Binder substitutions against biotin carboxyl carrier protein

The target is the biotin carboxyl carrier protein of acetyl-CoA carboxylase from unclassified Planctomycetota, or possibly one domain of it.

Target sequence: MKTRRHLIVERASEASAGRVRLLSPGVGWFGQALPKGQILAPDANAGVLETLGNFTELVVPPGVIGRIANAAPNRYLEPVEYGQVLYELDAFEGAIDAEEEVVDEIEGGLAVRAPFAGRFWHRPAPGDPAFVEAGDEIVTGRTIGLLEVMKTFSHVHYEGAGLPARARVVRLVAGDGDEVAAGDPLLVVE

Starting minibinder sequence: GPTTKEKREIIKLLLGLLGYTLIENKNDKMVYEKEDGEDTIYVYIYFDPDDDDYVEVEEEPVPNEQ

Backbone model:
């Protein structure tokens, strides 16, 4: 049975805006490191930590998305300690923290907006029903679509400051497969 | 997998490479420490002398006192 642990998040100062470091949660041998250039997104596997025969799956924590900026270790297994930097990430433009001043109002209601840039998908796969449709009643936490960044898919949930806990979908704004920027409206609720 | 004796030697090698200092060494427990800026990092390793498959490793950062 696998044990899973989140990597520890260390955010850089304001001067290095968007840069994030992911640190080892324990001592051991770090393997299956992901290569420079790959995108990490929440809940993704980020390697394995082996300690005295115990294996821990390392997992990207909530609120973290970015491109790996550092080279993977040359060794198959690299000795690491608690708090050692395993990944440095270049965060994507328009990360959710940069959008704190977003105004939700839009013609016909309140907009649910993209938390980061990417390609938006209304459905789990081509030919599948959409996650939500106009007329649906939805609550905070309902999956409303997927955001794709470099072949990595993240669930987009109904949430946001100023949005009611329970709402009705008025219309879908972003089209299936559309490129969106952080803050672009995805759908309108009332 | 490795015996308890082998695990003890493995962790001595690993934590030695990482610069830790052994501060407690009992049949069922080893404790290492290392100063890391404003914190001291403690590594606790628990063994069962009668069960070679049992090991638990815990790490704890503790702020240094002034």
């Amino acid at each position: 049975m696998k044990t899973r642990r989140h990597l520890i998040v260390e955010r850089a100062s304001e001067a290095s805006a968007g840069r994030v470091r992911l640190l080892s949660p324990g001592v051991g041998w770090f393997g299956q490191a992901l290569p420079k250039g790959q995108i990490l997104a929440p809940d993704a596997n980020a390697g394995v930590l082996e300690t005295l025969g115990n294996f821990t799956e390392l997992v990207v924590p909530p609120g973290v998305i970015g491109r790996i900026a550092n080279a993977a270790p040359n060794r198959y297994l690299e000795p690491v300690e608690y708090g050692q930097v395993l990944y440095e990430l270049d965060a994507f433009e328009g990360a959710i923290d940069a959008e704190e001043e977003v105004v939700d109002e839009i013609e016909g209601g309140l907009a649910v907006r993209a938390p980061f840039a990417g390609r938006f998908w209304h459905r789990p796969a081509p030919g599948d029903p959409a996650f939500v449709e106009a007329g649906d009643e939805i609550v905070t936490g309902r999956t409303i679509g997927l955001l794709e960044v470099m072949k990595t898919f993240s669930h987009v949930h109904y949430e946001g400051a100023g949005l009611p806990a329970r709402a009705r979908v008025v219309r879908l704004v972003a089209g299936d497969g559309d490129e969106v920027a952080a803050g672009d409206p995805l759908l309108v609720v009332e | 997998g490795p015996t308890t004796k082998e695990k003890r030697e493995i962790i001595k090698l690993l934590l030695g490479l990482l610069g830790y200092t052994l501060i407690e060494n009992k049949n069922d427990k080893m404790v290492y420490e290392k100063e890391d800026g404003e914190d001291t990092i403690y590594v606790y390793i628990y063994f069962d002398p009668d069960d070679d498959d049992y090991v638990e490793v815990e790490e704890e950062p503790v702020p240094n006192e002034q």

Every structure and binding outcome described here comes from computational prediction rather than measurement.

1. Problem: Each trial is judged against the reference, the best design so far, which at first is the starting binder. What does p.Lys34Asn, in its second strand, do? Solution: The substitution is predicted to be damaging. Lys34 forms a salt bridge with target Glu81, whereas the variant has no reliable modelled pose. Asparagine is shorter and uncharged, so losing the charge pair is the likely cost.

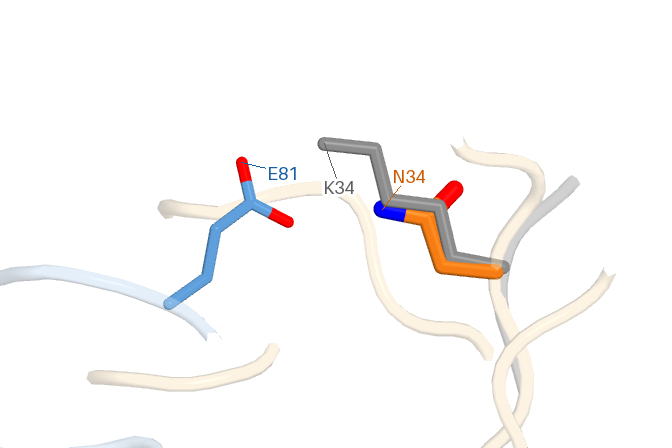
Binder p.Lys34Asn is overlaid on the reference pose beside target Glu81, with the old side chain gray, the new one orange and the target blue. Each close-up shows one of several predicted models, with close polar atoms joined by dashes; the text follows the consensus of the predictions, so the two can differ.

2. Problem: How does p.Leu14Asn, in the binder's helix, fare? Solution: It is predicted to be damaging. Leu14 rests on a largely nonpolar patch formed by target Val27, Gly28, Trp29 and Pro79. With asparagine the binder cannot be placed confidently, perhaps because an amide must shed water there and finds few hydrogen bonds in return.

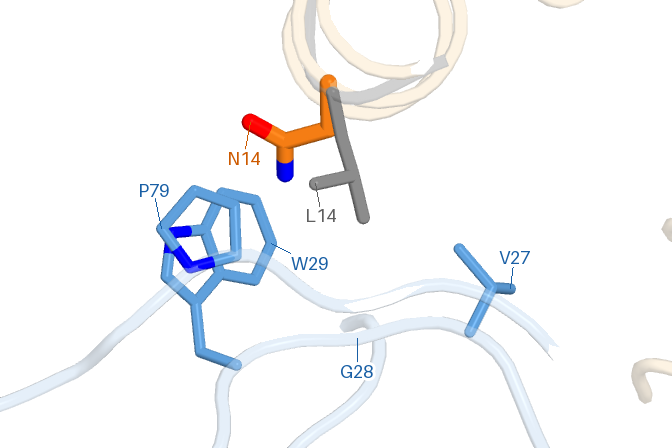
Binder p.Leu14Asn is overlaid on the reference pose with target Val27, Gly28, Trp29 and Pro79.

3. Problem: What follows when p.Ile11Tyr puts an aromatic ring on the helix? Solution: A damaging effect is predicted. Ile11 lies against target Leu52, but the tyrosine variant's position is uncertain. The ring may need more room than this spot offers.

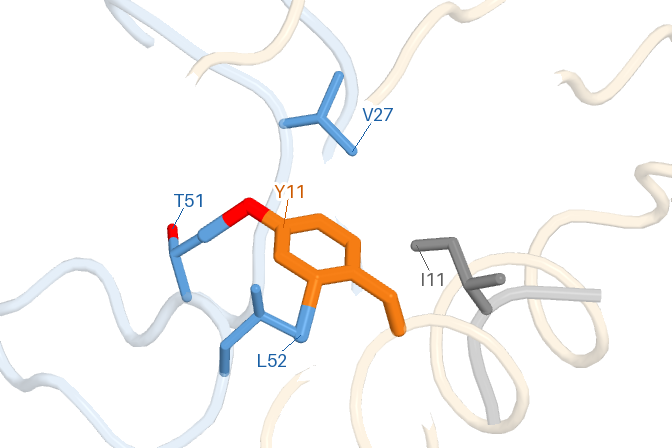
Binder p.Ile11Tyr is shown with target Val27, Thr51 and Leu52.

4. Problem: What about an acidic residue at the same position, p.Ile11Asp? Solution: This too is predicted to be damaging. The nonpolar contact with target Leu52 gives way to a complex with no dependable arrangement. A carboxylate is probably a poor partner for a leucine side chain.

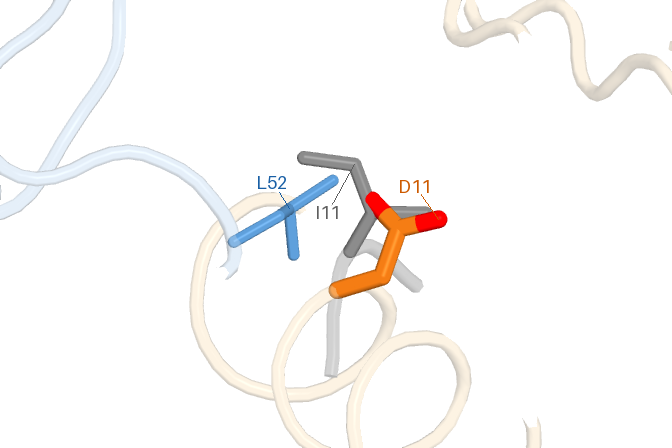
Binder p.Ile11Asp appears beside target Leu52.

5. Problem: In a binder loop, p.Val55Ile adds one carbon. What is the effect? Solution: The change is predicted to be damaging. Val55 touches target Leu52 and makes a backbone hydrogen bond to target Asn54, while the variant lacks a trustworthy pose. Extra bulk might hinder the close approach that this bond requires.

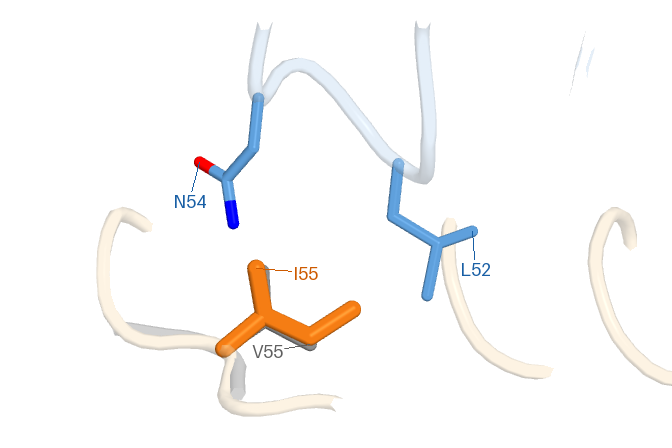
Binder p.Val55Ile is overlaid on the reference pose with target Leu52 and Asn54.

6. Problem: How does the helix substitution p.Ile11Ala compare with the reference? Solution: It is predicted to be strongly advantageous and is carried forward. Alanine keeps isoleucine's contact with target Leu52, while binder Leu18 now reaches target Pro79 and binder Ile45 reaches Leu52. A small nonpolar side chain seems to let the surrounding surfaces fit more closely.

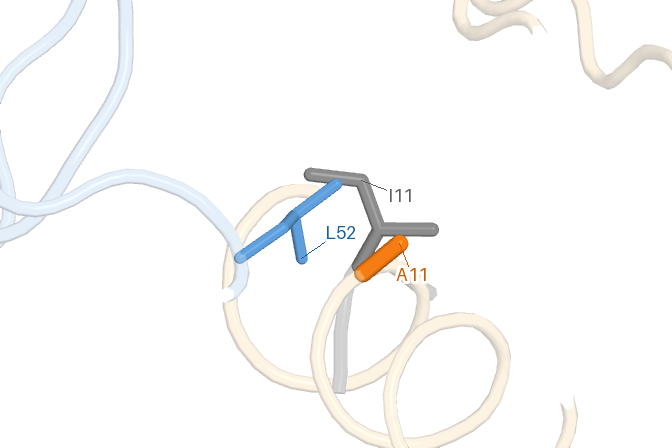
Binder p.Ile11Ala appears beside target Leu52.

7. Problem: With Ala11 in place, what does p.Glu59Leu do in the fourth strand? Solution: It is predicted to be severely damaging. Leucine still touches target Gly26 and Tyr82 but loses glutamate's hydrogen bond to the backbone of target Val27. Elsewhere, binder Leu14 leaves target Val27 and Pro79, and binder Leu18 trades Pro79 for Val27. Binder Tyr20 gains Val27 and binder Glu56 forms a salt bridge with target Arg5, without compensating. A nonpolar group beside the target's polar backbone may shift the whole fit.

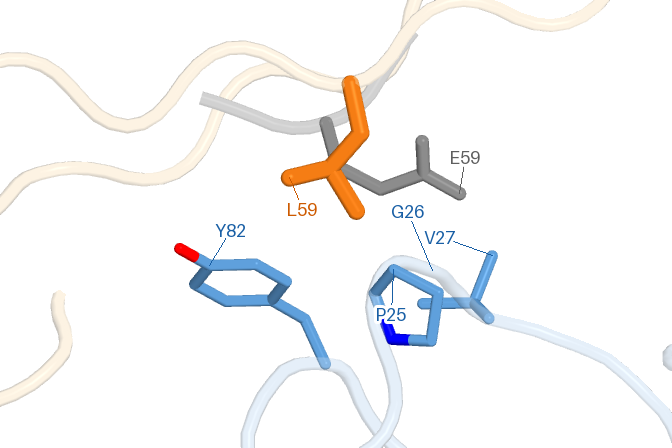
Binder p.Glu59Leu is shown with target Pro25, Gly26, Val27 and Tyr82.

8. Problem: How does that strand position respond to p.Glu59Phe? Solution: The prediction is a severely damaging change. Glutamate's contacts with target Gly26, Val27 and Tyr82 are replaced by no clear binding mode. A rigid ring without a polar tip plausibly suits this stretch of backbone poorly.

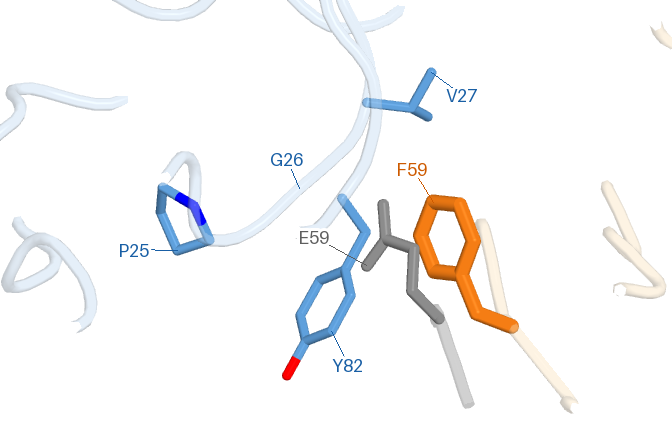
Binder p.Glu59Phe is drawn with target Pro25, Gly26, Val27 and Tyr82.

9. Problem: Back on the helix, what does the flexible side chain of p.Ala11Met bring? Solution: Methionine is predicted to be damaging. Like alanine it touches target Leu52, but binder Ile45 loses Leu52, binder Val55 loses its hydrogen bond to target Asn54, and binder Val57 leaves target Thr51. The longer side chain appears to prop this side of the interface open.

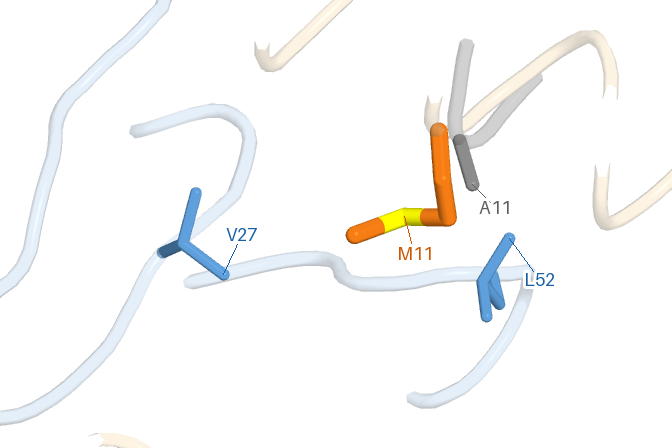
Binder p.Ala11Met is shown with target Val27 and Leu52.

10. Problem: What happens with p.Lys7Ala, one helical turn earlier? Solution: It is predicted to be severely damaging. Lys7 only grazes target Leu52 in the reference, yet the alanine variant cannot be positioned reliably. So slight a contact does not explain so large an effect.

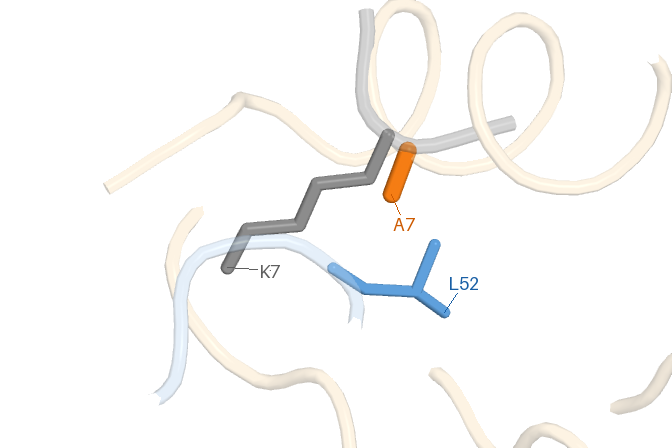
Binder p.Lys7Ala appears beside target Leu52.

11. Problem: How does p.Glu59Ile, which introduces a residue common in strands, perform? Solution: A damaging result is predicted. Isoleucine keeps target Gly26 and Tyr82 but cannot hydrogen bond to the target Val27 backbone. Binder Leu14 loses target Val27 and Pro79, which pick up binder Leu18 and Leu17 respectively. Again, a nonpolar residue here seems to disturb the seating of the helix.

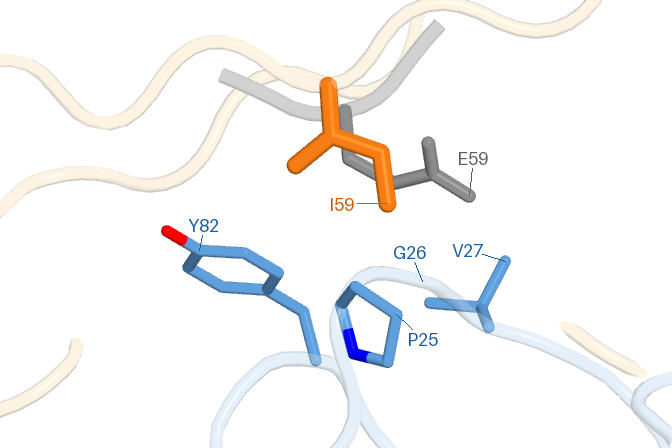
Binder p.Glu59Ile is shown with target Pro25, Gly26, Val27 and Tyr82.

12. Problem: What is the outcome of p.Val57Ser, also in the fourth strand? Solution: Serine is predicted to be severely damaging. Val57 sits against target Thr51, and the variant yields no convincing complex. Being smaller, polar and less inclined to form strands, serine could compromise both that contact and the binder's sheet.

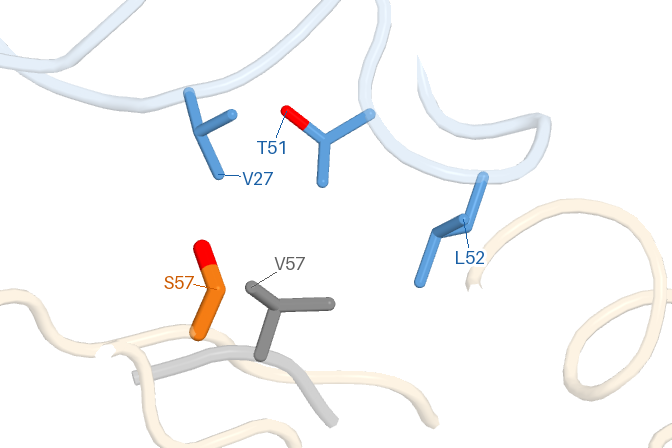
Binder p.Val57Ser is drawn with target Val27, Thr51 and Leu52.

13. Problem: How does a serine fare on the helix, as p.Leu14Ser? Solution: This substitution is predicted to be severely damaging. Leu14 covers target Val27, Gly28, Trp29 and Pro79, and without it the binder's placement is unresolved. Together with the asparagine trial, this suggests that the patch needs a sizeable hydrophobic partner.

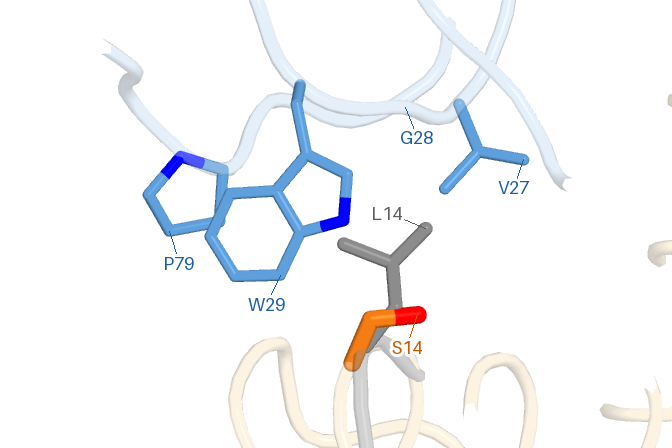
Binder p.Leu14Ser is overlaid on the reference pose with target Val27, Gly28, Trp29 and Pro79.

14. Problem: What results when p.Ile10Glu puts a negative charge on the helix? Solution: It is predicted to be advantageous, and Glu10 joins Ala11 in the reference. Ile10 touches only target Leu52 at this stage. Glutamate keeps that contact and adds a hydrogen bond to target Trp29, which apparently outweighs any repulsion from the nearby target Glu50.

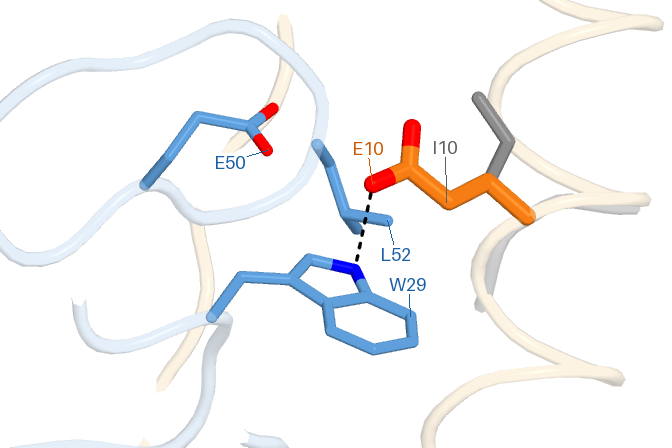
Binder p.Ile10Glu is shown with target Trp29, Glu50 and Leu52.

15. Problem: What does reversing a charge in the fourth strand with p.Glu59Arg do? Solution: It is predicted to be tolerated, with essentially no change, so the reference keeps Glu59. Arginine retains target Tyr82 but gives up target Gly26 and the Val27 hydrogen bond. Binder Pro2 and Leu17 gain target Gly53 and Pro79 respectively, while binder Val55 and Val57 lose target Asn54 and Thr51. The Val27 bond thus looks dispensable, and a long side chain with a charged tip may matter more.

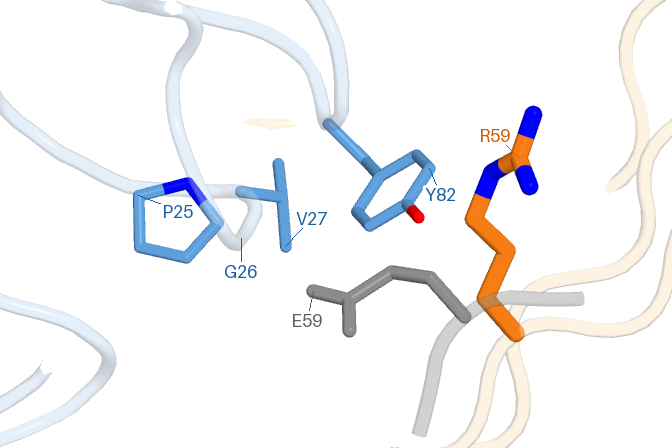
Binder p.Glu59Arg is drawn with target Pro25, Gly26, Val27 and Tyr82.

16. Problem: What about a charge reversal in the second strand, p.Asp36Lys? Solution: The prediction is advantageous, and Lys36 is carried forward. Asp36 has no consistent contact with the target. Lysine lies along target Glu81, forms a salt bridge with it and hydrogen bonds to the backbone of target Tyr82. Its greater reach and complementary charge probably account for the gain.

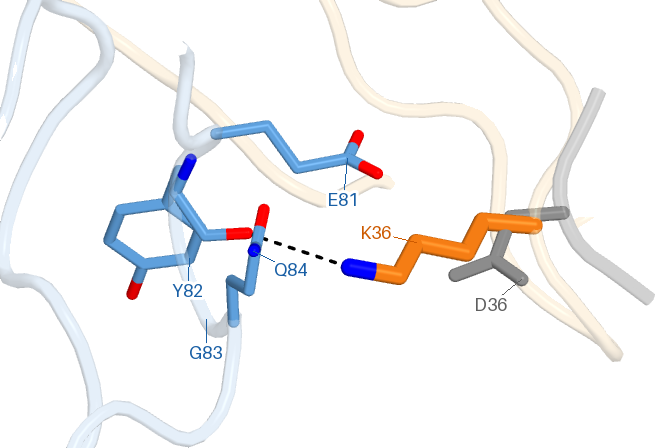
Binder p.Asp36Lys is shown with target Glu81, Tyr82, Gly83 and Gln84.

17. Problem: With Glu10 and Lys36 now present, how does the strand substitution p.Glu59Leu fare? Solution: Once more it is predicted to be severely damaging. Leucine holds on to target Tyr82 but loses target Gly26 and the Val27 hydrogen bond. Binder Leu15 also leaves Val27, and binder Tyr20 and Lys36 no longer nestle against target Glu81. The apparent preference for a polar residue here survives the gains elsewhere.

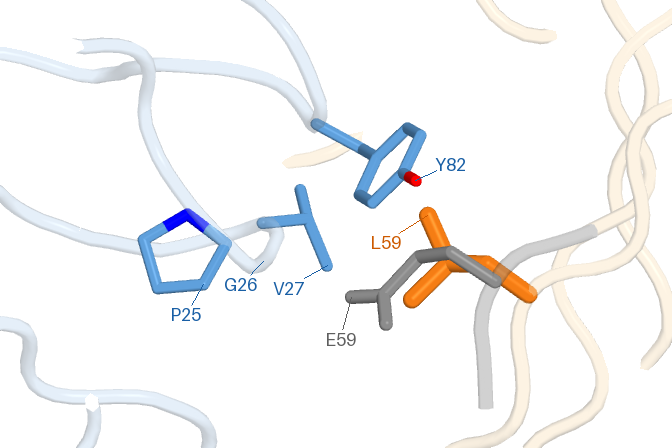
Binder p.Glu59Leu appears with target Pro25, Gly26, Val27 and Tyr82.

The best design overall carries p.Ile10Glu/p.Ala11 in the helix and Lys36 in the second strand, or, written against the start, p.Ile10Glu/p.Ile11Ala/p.Asp36Lys. It is predicted to be far better than the starting binder, and its interface is modelled with confidence.

Final sequence: GPTTKEKREEAKLLLGLLGYTLIENKNDKMVYEKEKGEDTIYVYIYFDPDDDDYVEVEEEPVPNEQ

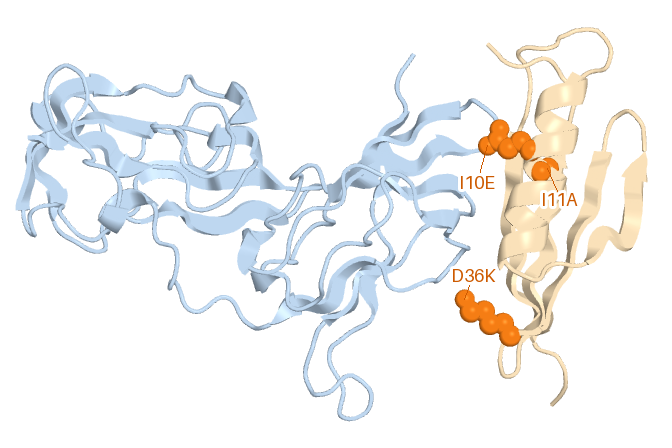
The whole final complex shows the target in pale blue and the binder in pale orange, with the side chains from p.Ile10Glu/p.Ile11Ala/p.Asp36Lys as orange spheres.

Against this target, the predictions favor a closely fitted hydrophobic center with polar partners around it. On the binder's helix, that means leucine at position 14 over target Val27, Gly28, Trp29 and Pro79, a small alanine at 11 against target Leu52, and glutamate at 10 to bond with Trp29. Lys7 is worth keeping, although its contacts do not show why. Outside the helix, the predictions favor valines at 55 and 57 beside target Leu52 and Thr51, lysines at 34 and 36 for target Glu81, and a long charged residue, glutamate or arginine, at 59 by target Tyr82.

They disfavor small polar residues at binder positions 14 and 57, bulk or negative charge at 11, isoleucine at 55, removal of the lysine at 7 or 34, and hydrophobic replacements at 59.